Biochemist: The target is a transcriptional regulator: MEKSIARNISEARRIETWLHSQITEMGTTNVAKVAGVNKSTVSRWREKLVPNMSLLLAILLANREAGKGDMEA
The starting antibody Fv is: VH: QVQLVQSGAEVKKPGASVKVSCKASGYTFTDSYMVWVRQAPGQGLEWMGDLFPLLDMKFYSENFKGRVTMTRDTSTSTVYMELSSLRSEDTAVYYCARFRYSIGLILHWGQGTLVTVSS VL: DIQMTQSPSSLSASVGDRVTITCQASQDIDNHLSWYQQKPGKAPKLLIYYADSLADGVPSRFSGSGSGQDYTLTISSLQPEDFATYYCLQLFDPYLTFGQGTKLEIK

A model of the two together, with the target as the first chain:
Amino acid sequence: MEKSIARNISEARRIETWLHSQITEMGTTNVAKVAGVNKSTVSRWREKLVPNMSLLLAILLANREAGKGDMEA
Amino acid sequence: QVQLVQSGAEVKKPGASVKVSCKASGYTFTDSYMVWVRQAPGQGLEWMGDLFPLLDMKFYSENFKGRVTMTRDTSTSTVYMELSSLRSEDTAVYYCARFRYSIGLILHWGQGTLVTVSS
Amino acid sequence: DIQMTQSPSSLSASVGDRVTITCQASQDIDNHLSWYQQKPGKAPKLLIYYADSLADGVPSRFSGSGSGQDYTLTISSLQPEDFATYYCLQLFDPYLTFGQGTKLEIK
Repeated sequence: MEKSIARNISEARRIETWLHSQITEMGTTNVAKVAGVNKSTVSRWREKLVPNMSLLLAILLANREAGKGDMEA
Repeated sequence: QVQLVQSGAEVKKPGASVKVSCKASGYTFTDSYMVWVRQAPGQGLEWMGDLFPLLDMKFYSENFKGRVTMTRDTSTSTVYMELSSLRSEDTAVYYCARFRYSIGLILHWGQGTLVTVSS
Repeated sequence: DIQMTQSPSSLSASVGDRVTITCQASQDIDNHLSWYQQKPGKAPKLLIYYADSLADGVPSRFSGSGSGQDYTLTISSLQPEDFATYYCLQLFDPYLTFGQGTKLEIK
């Protein structure tokens, strides 16, 4: 049922995990300061923007990687 | 033609570090993950971690507890794996491999680098 | 981490035999599973991806099946070049896990 679409979802999970780790490493307060927004805005990004952006990025990276012959042994 | 050429065999003492290089050619270096997998003598394959060169995005196996560090040099299309605080159990062949995450596949493997840790 | 358990650890078989190797995940991995073949002194070679998709250049005697936690690699008629060690790999979560391997030996 969930075949080739599942590949993009798996990479999206990985990208999302990484983005959360980068935000945590920098710190929510510092991200907010650099972005010129409230900390609550950064929290909303982690809830909505980061998952959606991770999926979009996974799709775009898959398209970029789609080279003929990449499945050659 | 895709090639992954690794640095030569190493002999190390316990407590030392080793840094293995993997030079890529034949594809766009920044478009594929580079995975590191090791295999101890007579044992199975063990994923150590991977790096996506475009973003410098890295994931490491918990089994190494911060002893592994992966870096890349995009100007030379090279990935490095450094393993610190070496123990005799780290004796293994270390492989780099090109990984196409979007299709879930390890497509191309380096020739392997034997690292021997002995007192 | 997701654990991957292969069965059997080793088996002996004759040319022409039908061989079945299994992999069980500690949780549902939604078909994010690949099968690899490795011969002594060589790097592994991809056989099957997404549980049941045959990689380019791999003979049709190799097939994959399964879903959820339970996956199977089948060789329908064993050939001399198929004597090797076989590994499954899960890539459902960000931390990849190989099965411990299945050594297939000539009888």
Where do they meet?

Structural biologist: On a mostly helical site. VH CDR-H2 covers the target's hydrophobic I15, W18 and L61, CDR-H3 reaches R7, E11, R14 and E65, and VL lies along A6 to T17. Antibody residues carry VH or VL, unprefixed ones are the target's, and numbering is sequential along each chain. All structures and binding effects here are computed, not measured, and may be mistaken.

Biochemist: What does VH Y101T do in CDR-H3?

Structural biologist: The tyrosine rests against S10, E11 and R14, hydrogen-bonding to R14. Predicted binding is unchanged. Threonine keeps touching R14 and bonds to E11, which may offset losing the ring. The starting design remains the parent sequence, the best so far, on which each candidate is built.

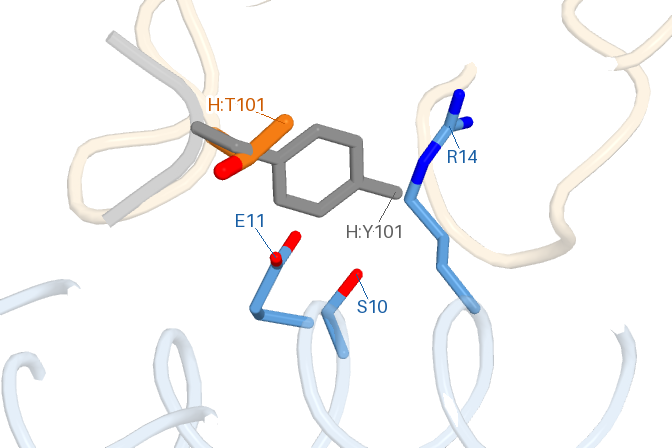
VH Y101T near S10, E11 and R14, with the old side chain gray, the new one orange and target residues blue. In every panel, a dashed line is a polar contact in that particular model; the text counts only contacts that most of the models share.

Biochemist: And VL D30E, in CDR-L1?

Structural biologist: The aspartate has no lasting hold on the target. The candidate comes out level in the prediction. The longer glutamate forms a salt bridge with R13, and VH Y101 gains a hydrogen bond to S10, but an ion pair at the edge may gain little over contact with water.

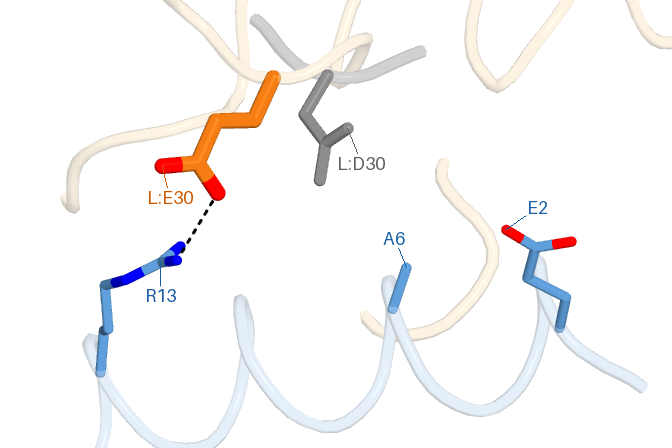
VL D30E with the target's E2, A6 and R13.

Biochemist: What about reversing that charge with VL D30R?

Structural biologist: Replacing the same unengaged aspartate leaves predicted binding about where it was. Arginine only grazes I9, and new contacts to R7 from VH Y101 and VL H32 bring no net gain.

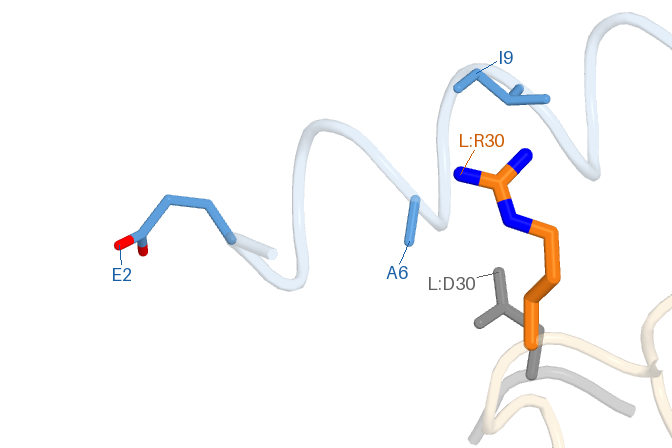
VL D30R beside the target's E2, A6 and I9.

Biochemist: And removing the charge with VL D30M?

Structural biologist: The calculation again has no preference. Methionine is as unengaged as aspartate, though VH Y101 bonds to S10. This position seems indifferent to charge, and the parent sequence keeps VL D30.

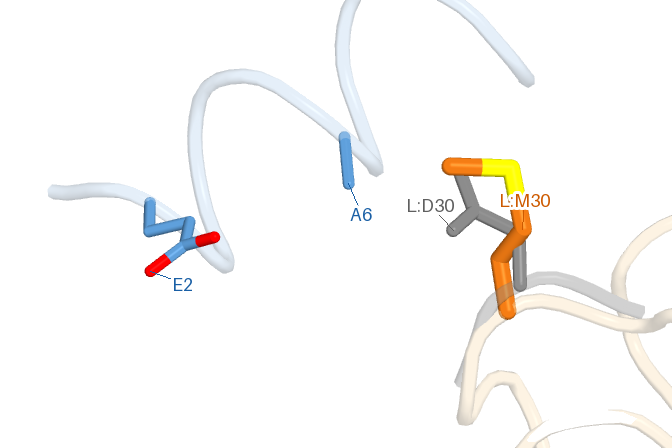
VL D30M shown with the target's E2 and A6.

Biochemist: What happens with VH R100H?

Structural biologist: This CDR-H3 arginine lies against E65 and forms a salt bridge with it. The candidate is equivalent by the score and is not kept. Histidine touches E65 and D70 without the bridge, suggesting that ion pair is dispensable.

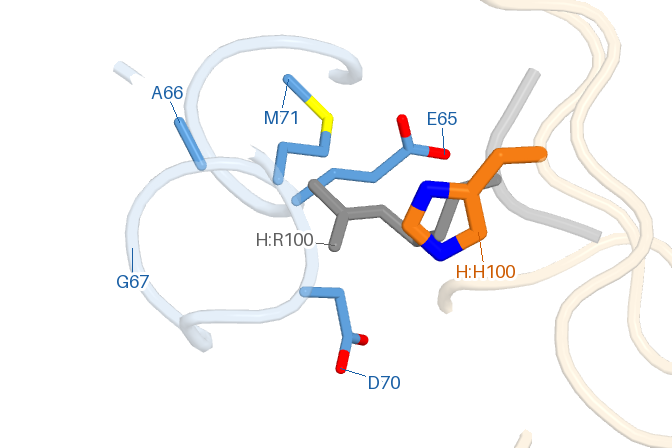
VH R100H near the target's E65, A66, D70 and M71.

Biochemist: How does VH Y101H fare?

Structural biologist: It replaces the tyrosine that meets S10, E11 and R14. Predicted binding is improved, and this becomes the parent sequence. Histidine keeps E11 but otherwise lies against L61, A62 and E65. VH D31 also gains contact with E65, while VH R100 loses its hold there. The smaller polar ring probably fits better between the two helical stretches, with acidic neighbours that suit it.

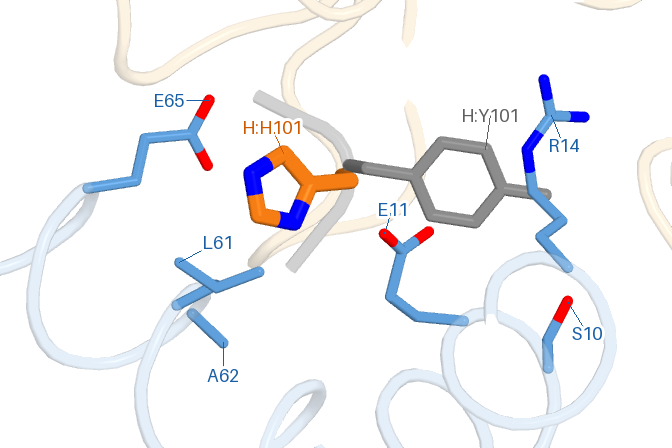
VH Y101H among the target's S10, E11, R14, L61, A62 and E65.

Biochemist: What about its neighbour, with VH S102A?

Structural biologist: The serine touches A62 and E65, bonding to E65 through its hydroxyl and to R7 and E65 through its backbone. The candidate is predicted to bind worse. Alanine retains only A62. VH R100 regains its bridge to E65, but VH D31 loses packing against R64 and E65, and the VH R98 bridge to D70 goes. The hydroxyl likely helps hold this network together.

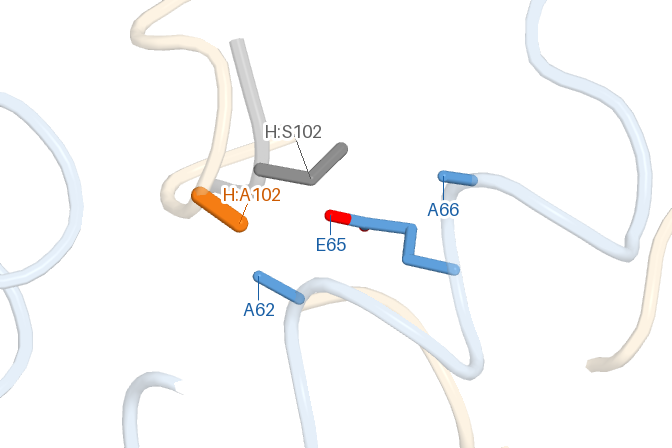
VH S102A with the target's A62, E65 and A66.

Biochemist: What does VH Y27W do in CDR-H1?

Structural biologist: The tyrosine just brushes D70, in the target's C-terminal tail. Predicted binding is unchanged. Tryptophan merely brushes M71 instead, so its extra surface apparently goes unused.

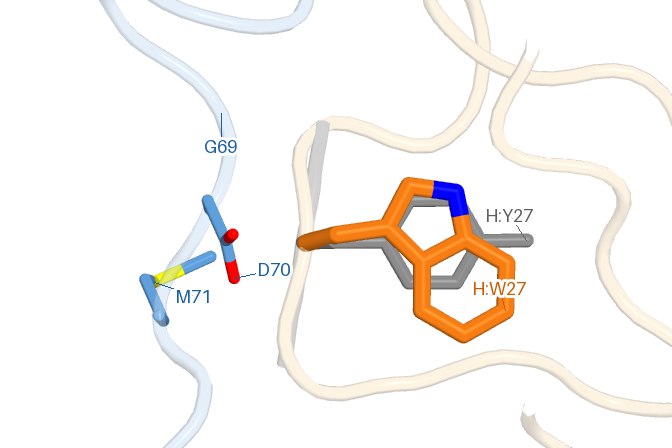
VH Y27W near the target's G69, D70 and M71.

Biochemist: And VL F92L, in CDR-L3?

Structural biologist: Phenylalanine leans on R13 and bonds to it through the backbone. The two designs tie in the prediction. Leucine loses the bond but still lies along R13, so an aliphatic side chain seems sufficient.

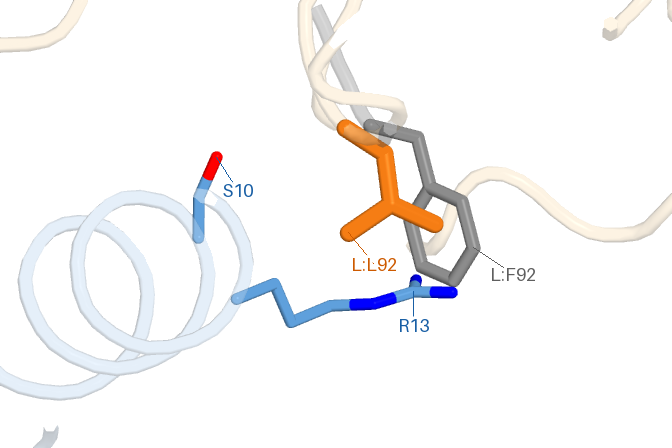
VL F92L beside the target's S10 and R13.

Biochemist: What comes of VH M57D?

Structural biologist: This CDR-H2 methionine nestles against I15 and W18. The edit is strongly disfavored by the calculation. No reliable bound arrangement emerges, so new contacts cannot be described. Plausibly, a short charged group both gives up hydrophobic packing and is costly to bury there.

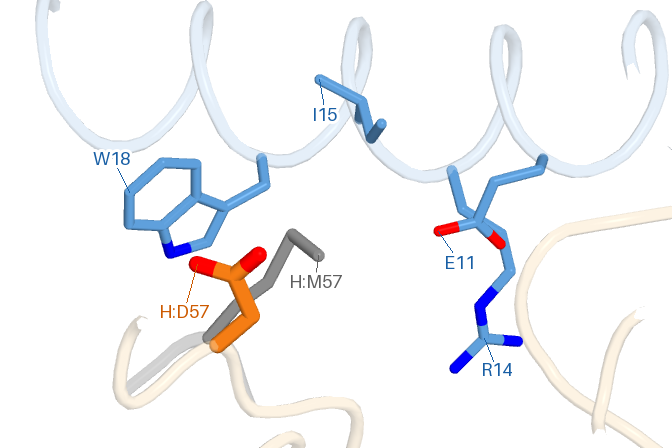
VH M57D laid onto the parent sequence's pose, with the target's E11, R14, I15 and W18.

Biochemist: And VH R98D, at the base of CDR-H3?

Structural biologist: The arginine forms a salt bridge with D70. Predicted binding is greatly reduced. Aspartate makes no stable contact, VH D31 loses packing against R64 and E65, and VH S32 loses its bond to E65. VH H101 adds contacts with S10, E11 and R14, evidently without compensating. An acid facing this acidic stretch probably repels it, and may also unsettle the loop.

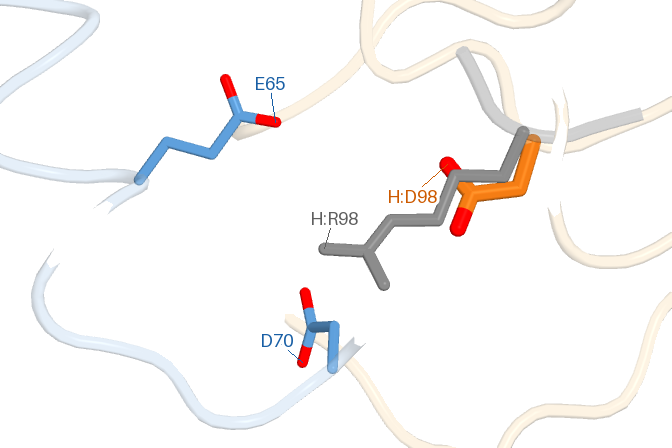
VH R98D with the target's E65 and D70.

Biochemist: What about VL D93S?

Structural biologist: This CDR-L3 aspartate has only glancing contact with R14. The candidate is neither superior nor inferior by the score. Serine is equally peripheral, and a salt bridge from VL D52 to K3 disappears without apparent cost. The parent sequence still carries only VH Y101H.

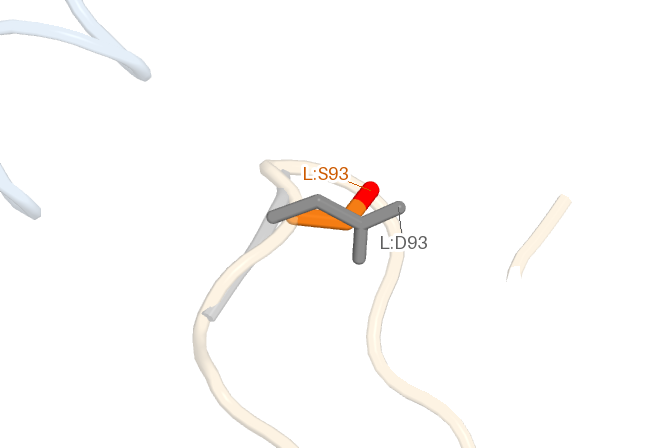
VL D93S, with no target residue close enough to be drawn.

Biochemist: How does VH G26Y turn out?

Structural biologist: The CDR-H1 glycine scarcely reaches D70. The candidate comes out ahead in the prediction and becomes the parent sequence. Tyrosine lies against M71 and A73, and its backbone hydrogen-bonds to the backbone of M71. The ring likely gives the tail a surface to settle on where glycine offers none.

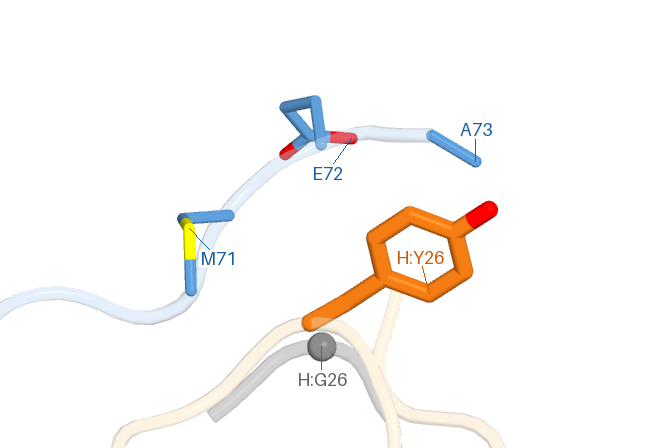
VH G26Y alongside the target's M71, E72 and A73.

Biochemist: And VH F99Y, in CDR-H3?

Structural biologist: Phenylalanine makes only faint contact with R7 and E65. This candidate is predicted to bind better and takes over as the parent sequence. Tyrosine hydrogen-bonds to R7, as VL H32 now does, and VH Y26 gains contact with E72. Bonds from VL H32 to A6 and VL F92 to R13 are lost. The added hydroxyl probably gives R7 a polar partner while preserving the ring's fit.

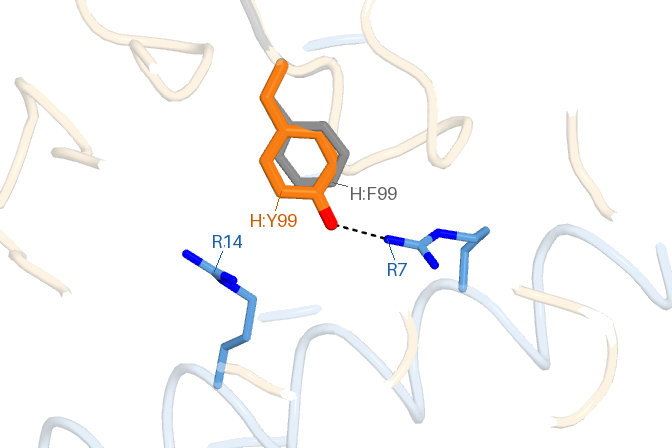
VH F99Y with the target's R7 and R14.

Biochemist: What does VL P94N do?

Structural biologist: This CDR-L3 proline sits against R14 and bonds to it through the backbone. Predicted binding is unchanged, so proline stays. Asparagine keeps those contacts and adds hydrogen bonds to T17 and the R14 backbone. However, VH Y33 loses its bond to R14, and packing at R64 and A73 is lost, so gains and losses may cancel.

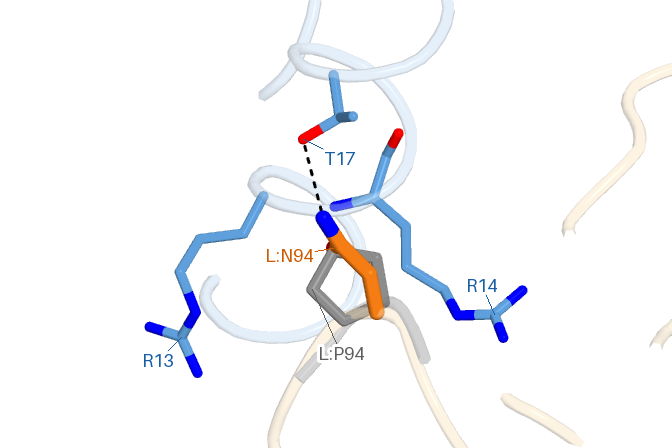
VL P94N near the target's R13, R14 and T17.

Biochemist: What about VH H101T?

Structural biologist: Histidine touches E11, L61, A62 and E65, with backbone bonds to R7 and E65. The candidate falls far behind in the prediction. Threonine keeps only E11, and both VH Y99 and VL H32 release R7. Threonine matches tyrosine in the starting design, but neither reaches across to L61 and A62 as histidine does, and the bonds to R7 now seem to depend on that fit.

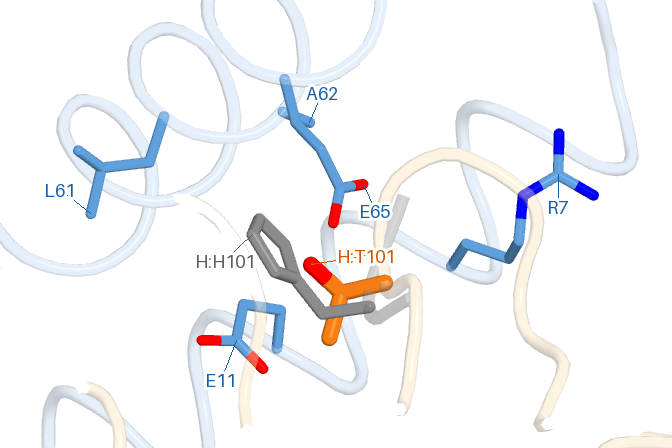
VH H101T among the target's R7, E11, L61, A62 and E65.

Biochemist: And VH K58V, in CDR-H2?

Structural biologist: The lysine only skims W18. The calculation favors neither design, and the parent sequence stands. Valine skims W18 too, suggesting this side chain contributes little, and VH Y26 loses contact with E72 at no evident cost.

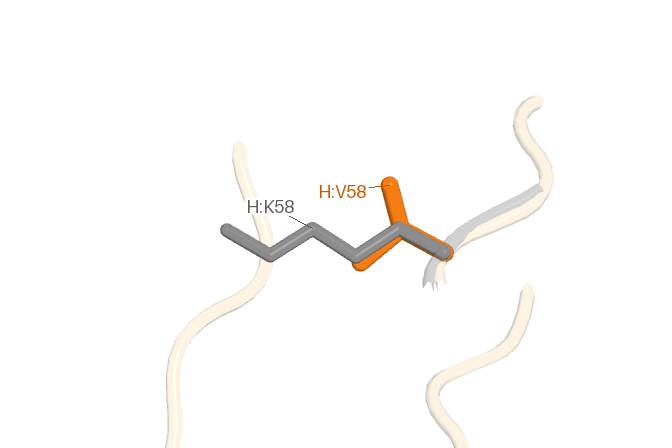
VH K58V, with no target residue near enough to appear.

Biochemist: Which design is best overall?

Structural biologist: The one carrying VH G26Y/F99Y/Y101H, predicted to bind far better than the start, with moderate confidence in the modelled interface. Its sequence is: VH: QVQLVQSGAEVKKPGASVKVSCKASYYTFTDSYMVWVRQAPGQGLEWMGDLFPLLDMKFYSENFKGRVTMTRDTSTSTVYMELSSLRSEDTAVYYCARYRHSIGLILHWGQGTLVTVSS VL: DIQMTQSPSSLSASVGDRVTITCQASQDIDNHLSWYQQKPGKAPKLLIYYADSLADGVPSRFSGSGSGQDYTLTISSLQPEDFATYYCLQLFDPYLTFGQGTKLEIK

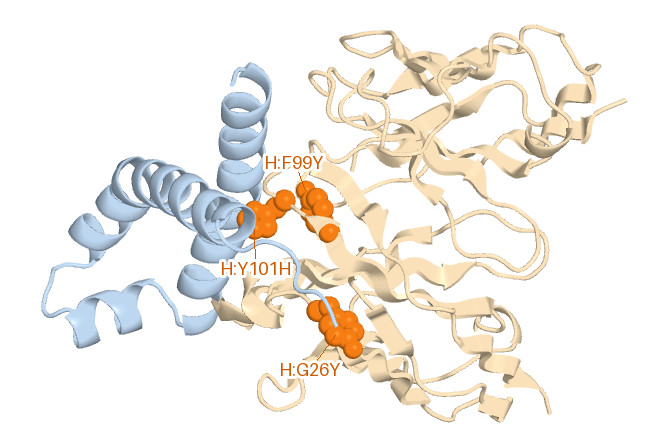
The whole final complex, target pale blue and binder pale orange, with side chains that differ from the start as orange spheres.

Biochemist: So what does this target want from a binder?

Structural biologist: The predictions favor a closely fitted, polar CDR-H3: histidine at VH 101 spanning E11 and L61 to E65, tyrosine at VH 99 bonding to R7, serine at VH 102 bonding to E65, and arginine at VH 98 facing D70. They also favor hydrophobic methionine at VH 57 against I15 and W18, and tyrosine at VH 26 along the tail. VH Y33 and VH D50 hold R14 in the model, though no edit tests them. The predictions disfavor aspartate at VH 57 or 98, alanine at VH 102, and replacing VH H101 with threonine. Extra polar contacts at VL 30 or 94 bring no predicted gain.